Side-chain substitutions in a minibinder against a rhodanese-related sulfurtransferase

The target was a rhodanese-related sulfurtransferase from Abyssicoccus albus, possibly a single domain, and the binder had 92 residues. All structures and binding effects were calculated, and only experiments could confirm them.

Target sequence: MEIKEIQMSELESKISLGESLNIIDVREDFEVQFGMIDGAEHIPMNDVPNRLDEFDQDQKYYIVCKSGGRSADVAMFLNRHDIDAVNVDGGMMEYKGGQ

Starting design: SNGQFSAVEGMSPEEFEKFAEKVIEKNKDAFAPDAPHNEQTMGRALENMLDLGKVLPNHALIFVRLVRELVKLTPDQRRKLAEVEREIEKLR

The predicted pose of the binder on its target:
């Protein structure tokens, strides 16, 4: 199954342009305590299957992890459940946080 | 990356030590040696320390020392933590 991807830099461009985005950070609890994208929702990867009812099939979601691996797996899982999910390649390792 | 560590950017060593103690306490069940995903969690923690060390090496060393002190580590995990500490020291 092929998944949609964008680069973290492209996600940041969308944020800077004022786009309203549904960003899901799927890293572990301890990881997000060191920093998250402002406005992102934290749903650890292992919780996603049990929290599927929180995703709206009419919305697009951008899935973020540390480097893009875990988030690709989550995006694929969500797509199999008819949720429009896009993997953010490069993840938080490439996140600048604006200026 | 600065964005990855935005919540700790600007903390004094004393502020960071208190923060790190709270992170370890909040995540004690996940760090426990009998936790279902302990090896995966600890591997990600080691990666986090290395990445933090590239931006804030002194803070990363505080976190390394607190993990050594507060988390029950296997012999293999203790060796890996020592390796991580050595790599971060090179960045100072």

The binder's N-terminal loop formed backbone hydrogen bonds with target Phe34, Gly35 and Tyr95. Phe5, Ala7, Val8, Phe16, Phe19, Asn48 and Phe63 surrounded target Phe34, while Asn27, Phe31, Thr41, Arg44, Ala45 and Asn48 met target Phe30. Salt bridges joined Arg44 to target Glu28 and Asp51 to target Lys66.

Each step altered the template, the best design so far. Residues belong to the binder unless marked as the target's.

Step 1. With aspartate in place of Ser6, tyrosine of Phe19, glycine of Ala45 and aspartate of Glu47, the predicted effect was negative. Asp6 kept its backbone bond, but Tyr19 traded packing against target Gln33 and Phe34 for a hydrogen bond. Gly45 only grazed target Phe30, and Asn48 lost that ring, suggesting poorer burial of it.

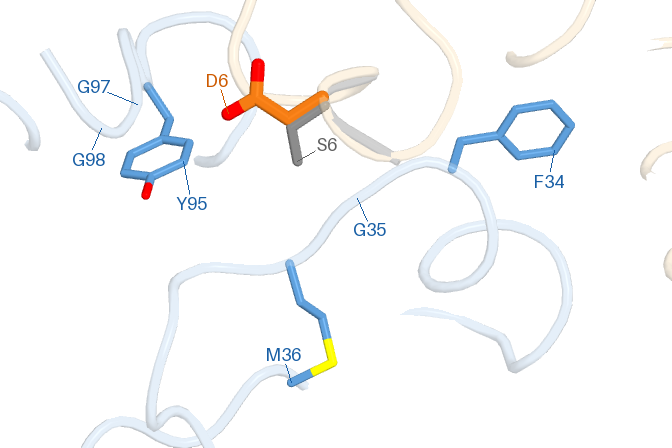
Aspartate in place of Ser6 near target Phe34 and Gly35, with the old side chain gray, the new one orange and target residues blue. Dashes in these pictures mark polar contacts in a single prediction; the discussion ignores those that don't recur across predictions.

Step 2. Asparagine in place of Ser1 and tyrosines in place of Val23, Asn27 and Thr41 had a strongly negative predicted effect. The tyrosines made hydrogen bonds and packed around target Phe30, but Ala45 and Asn48 lost that ring and Phe19 lost target Gln33. The added bulk may have displaced existing contacts.

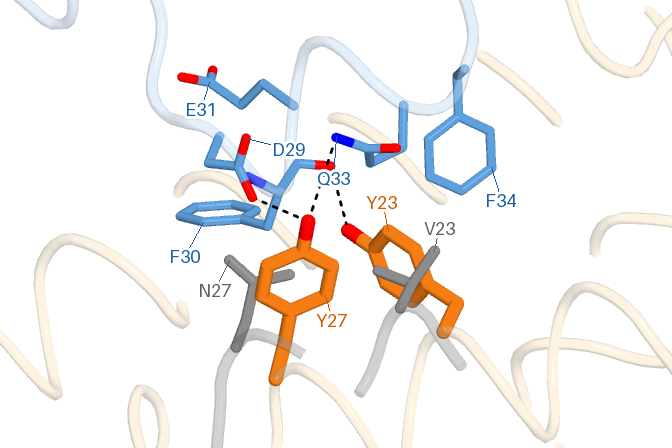
Tyrosines in place of Asn27 and Val23, with target Asp29, Phe30, Gln33 and Phe34.

Step 3. Tyrosines went in place of Phe16 and Phe31, leucine of Phe19 and methionine of Asp51, and the predicted effect was sharply negative. No reliable complex emerged. Altering three rings that had met target Phe30 or Phe34, or removing a charge paired with target Lys66, could have been responsible.

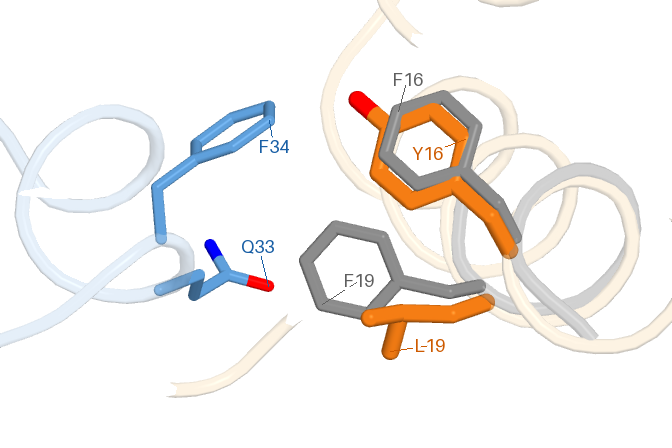
Tyrosine in place of Phe16 and leucine of Phe19, overlaid on the template's pose beside target Gln33 and Phe34.

Step 4. For glycine in place of Ser1, proline of Ser6, valine of Ala7 and aspartate of Ala82, the predicted effect was large and negative. Proline, lacking an amide hydrogen, gave up the backbone bond to target Phe34 and rested against target Gly35, while Val7 preserved alanine's contacts. Gln4 lost its backbone bond and Phe19 lost target Gln33, though contacts appeared elsewhere. Asp82 lay off the interface, and no single cause stood out.

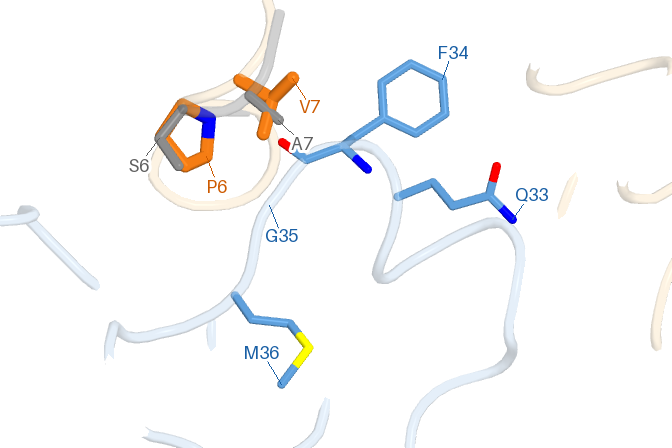
Valine in place of Ala7 and proline of Ser6, along target Gln33 to Met36.

Step 5. Leucines in place of Phe5, Val23 and Asn27 gave a strongly negative predicted effect, leaving the binder's placement uncertain. The original residues had touched target Phe34, Gln33 and Phe30, respectively. Leucine could not reproduce Asn27's hydrogen bond to the target backbone, one possible cost.

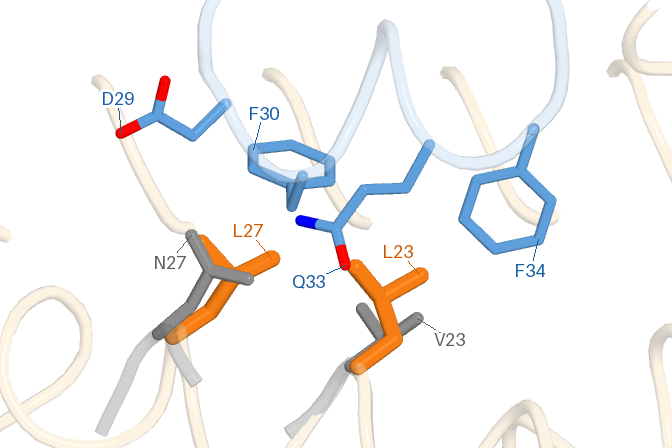
Leucines in place of Val23 and Asn27, overlaid on the template's pose near target Phe30 and Gln33.

Step 6. Glutamate in place of Gln4, with lysines in place of Arg44 and Glu47, was markedly negative in predicted effect. Glu4 lost the hydrogen bond to target Lys66 and sat near the like-charged target Glu31. Lys44 lost the bridge to target Glu28 but remained near target Arg70, and Lys47 brushed target Lys66. Charge repulsion probably contributed.

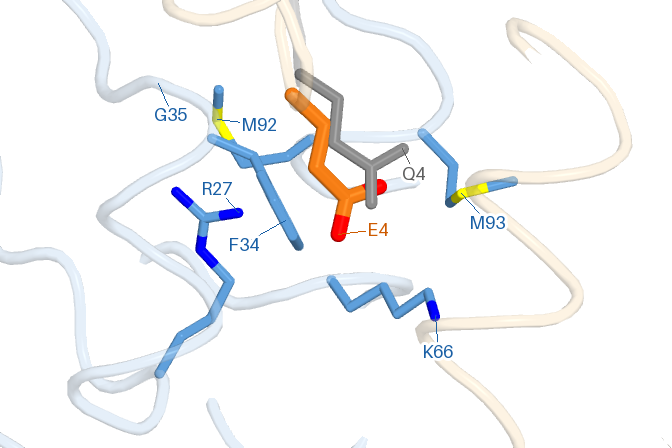
Glutamate in place of Gln4, with target Arg27, Gly35, Lys66 and Met92.

Step 7. When tyrosine was put in place of Phe19 and arginines in place of Lys26 and Glu47, the predicted effect was heavily negative. The complex could not be modelled dependably. Plausible costs were a hydroxyl on a ring that had met target Phe34 and a positive charge near target Lys66.

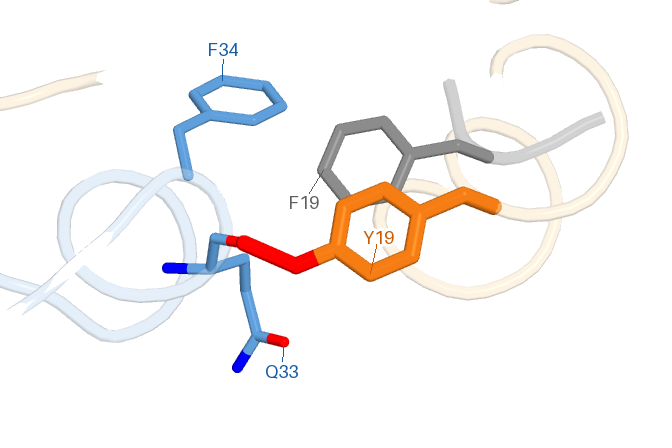
Tyrosine in place of Phe19, beside target Gln33 and Phe34.

Step 8. With proline in place of Ser6, glutamate of Lys22 and valine of Ala45, the predicted effect was positive, and this design became the template. Pro6 again exchanged a backbone bond for contact with target Gly35. Val45 offered target Phe30 a larger nonpolar side chain, while Glu22 made no lasting contact. Gln4 lost its backbone bond and Val23 lost target Gln33, but Asn27 gained a hydrogen bond to that glutamine and Glu47 a salt bridge to target Lys66. Given step 4, proline's effect could not be judged alone.

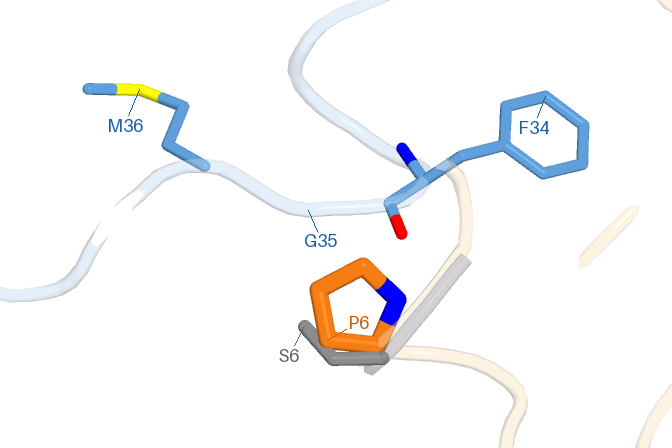
Proline in place of Ser6, next to target Phe34, Gly35 and Met36.

Step 9. Tryptophan in place of Gln4, alanine of Phe19 and aspartate of Asn27 produced a large negative predicted effect and no trustworthy binding arrangement. Tryptophan may have crowded target Lys66, Met92 and Met93. Alanine removed a ring beside target Phe34, and aspartate lacked the amide that had donated a hydrogen bond to the target backbone.

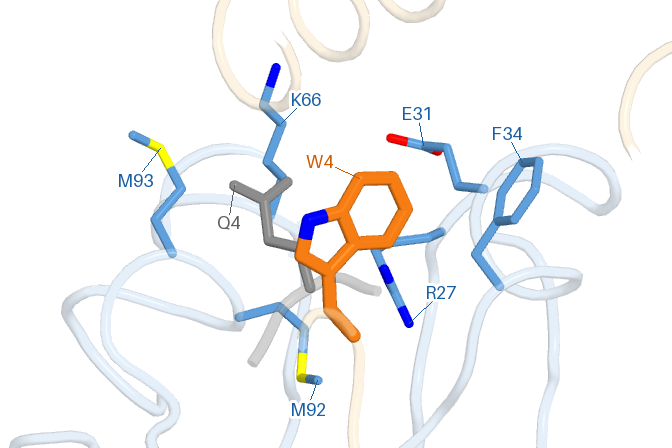
Tryptophan in place of Gln4, with target Lys66, Met92 and Met93.

Step 10. Valine in place of Ala7, lysine of Ala30, isoleucine of Thr41 and arginine of Lys54 had a positive predicted effect, and all were carried into the template. Val7 retained both interactions with target Phe34, and Lys30 formed a new salt bridge with target Asp29. Ile41 still touched target Glu28 but lost threonine's hydrogen bond and its contact with target Phe30. Arg54 stayed clear of the target. Elsewhere, Val23 met target Phe30 and Gln33, and Gln40 bonded to target Asn46. Together the gains apparently outweighed the losses, which included Arg44's salt bridge.

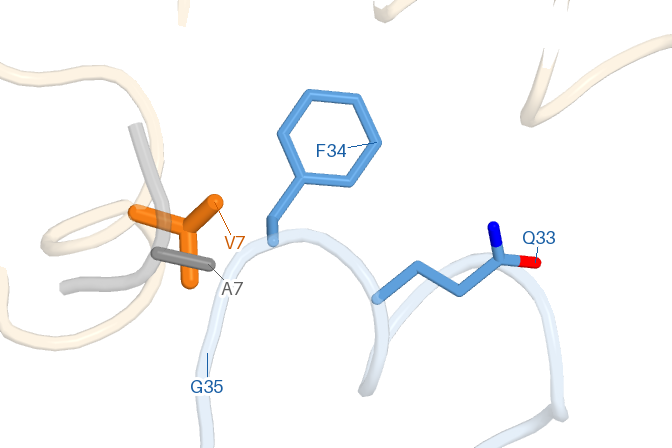
Valine in place of Ala7, beside target Gln33, Phe34 and Gly35.

Step 11. Threonine in place of Phe16, arginine of Ile41, phenylalanine of Asn48 and leucine of Phe63 were together strongly negative in predicted effect. Arg41 and Arg44 bridged to target Glu28, and Phe48 reached both target rings. However, Thr16 and Leu63 largely let go of target Phe34, Phe31 lost target Phe30, and Asn27 lost its bond to the target backbone. The new contacts seemed unable to compensate.

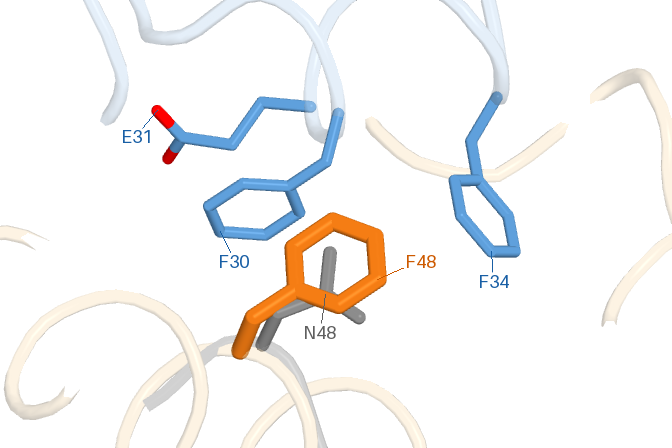
Phenylalanine in place of Asn48, with target Phe30, Glu31 and Phe34.

Step 12. With valine in place of Pro6, lysine of Glu9 and asparagine of Phe31, the predicted effect was steeply negative. The binder shifted, and none of the new residues held the target. Contacts with target Gly35 and Phe30 disappeared, as did those of Gly3 and Gln4 with target Met92. Losing proline's rigidity or the aromatic ring might explain the movement.

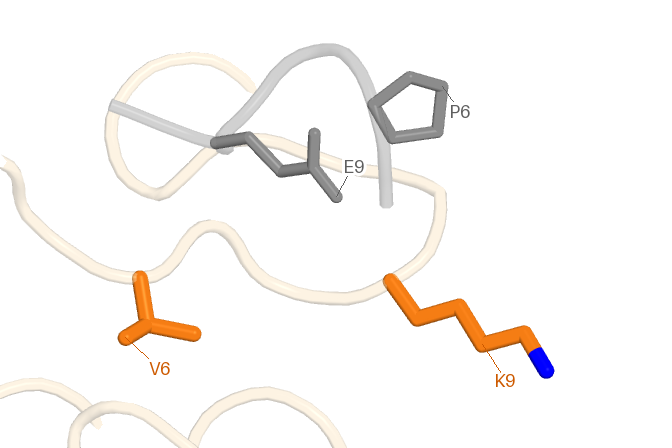
Valine in place of Pro6 and lysine of Glu9, with the old binder overlaid on the new pose and no target residue near enough to draw.

Step 13. Lysine in place of Asn2, leucine of Phe31 and isoleucine of Val45 yielded a large negative predicted effect. Ile45 and Ile41 touched target Phe30, but Leu31 did not, suggesting that hydrophobicity alone was insufficient there. Lys2 left target Met93, Gly3 lost its backbone bonds to target Met92 and Tyr95, and Phe19 lost target Gln33.

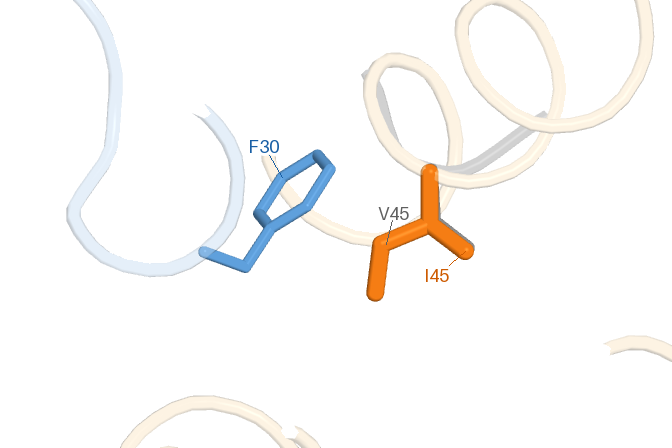
Isoleucine in place of Val45, against target Phe30.

Step 14. For tyrosines in place of Gly3, Gln4 and Gln40, the predicted effect was decidedly negative. Tyr3 lay against target Lys96 without glycine's backbone bonds, perhaps because those required glycine's flexibility. Tyr4 kept target Met92 and reached target Met93 but lost target Lys66, while Tyr40 switched its hydrogen bond from target Asn46 to Glu28.

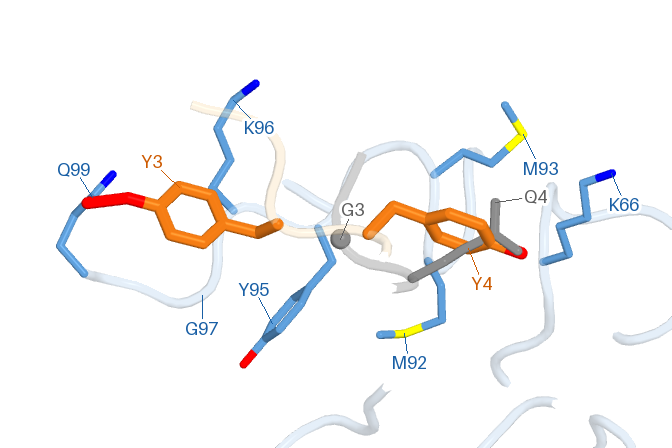
Tyrosines in place of Gln4 and Gly3, near target Lys66, Met92, Tyr95 and Lys96.

Step 15. Tyrosine in place of Val8, threonine of Glu22 and glutamine of Glu47 had a severely negative predicted effect, with no credible docking position. Glu22 had only skimmed target Gln33, so crowding at target Phe34 or loss of the charge paired with target Lys66 seemed likelier causes.

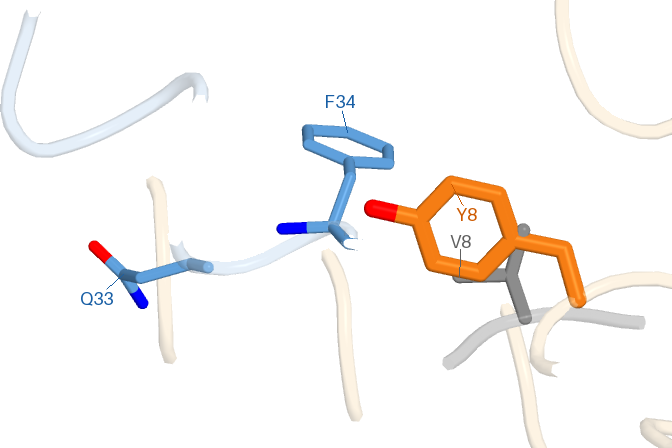
Tyrosine in place of Val8, overlaid on the template's pose beside target Gln33 and Phe34.

Step 16. With tryptophan in place of Val8, tyrosine of Phe16 and valines of Asn27 and Phe63, the predicted effect was strongly negative and the binding mode unresolved. Three substitutions reshaped the pocket for target Phe34, and Val27 could not supply asparagine's hydrogen bonds. Either disturbance might have sufficed.

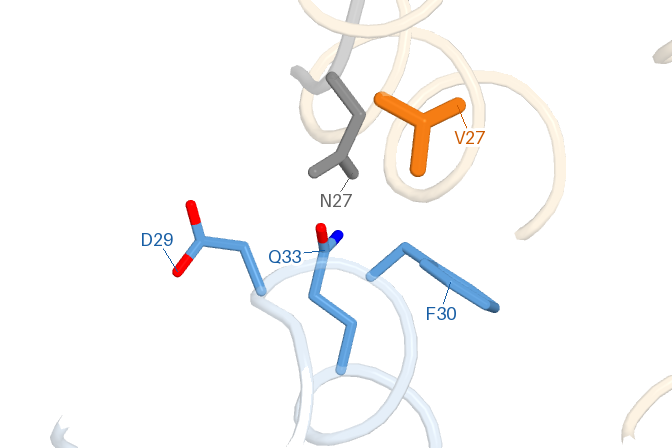
Valine in place of Asn27, overlaid on the template's pose near target Asp29, Phe30 and Gln33.

The best design was that of step 10, carrying Pro6, Val7, Glu22, Lys30, Ile41, Val45 and Arg54. Its interface was confidently modelled, and its predicted binding was far better than the starting design's.

Final design: SNGQFPVVEGMSPEEFEKFAEEVIEKNKDKFAPDAPHNEQIMGRVLENMLDLGRVLPNHALIFVRLVRELVKLTPDQRRKLAEVEREIEKLR

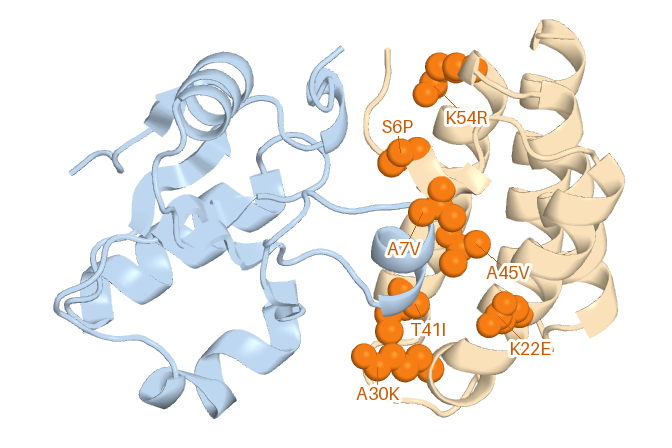
The final complex, with the target pale blue, the binder pale orange and side chains differing from the start as orange spheres.

Because substitutions came in groups, individual preferences remain inferences. The predictions favor enclosing target Phe34 with phenylalanines at 5, 16, 19 and 63 and compact valines at 7 and 8, and target Phe30 with Val23, Phe31, Val45 and Asn48. They also favor polar partners around these rings: Gly3 for the backbone of target Met92 and Tyr95, Asn27 for target Gln33 and the Phe30 backbone, Lys30 for target Asp29, and acids at 47 and 51 for target Lys66. They argue against removing or hydroxylating the binder's interface rings, adding bulky aromatics at 3, 4 or 8, replacing the amide at 27, and placing like charges near target Glu31 or Lys66.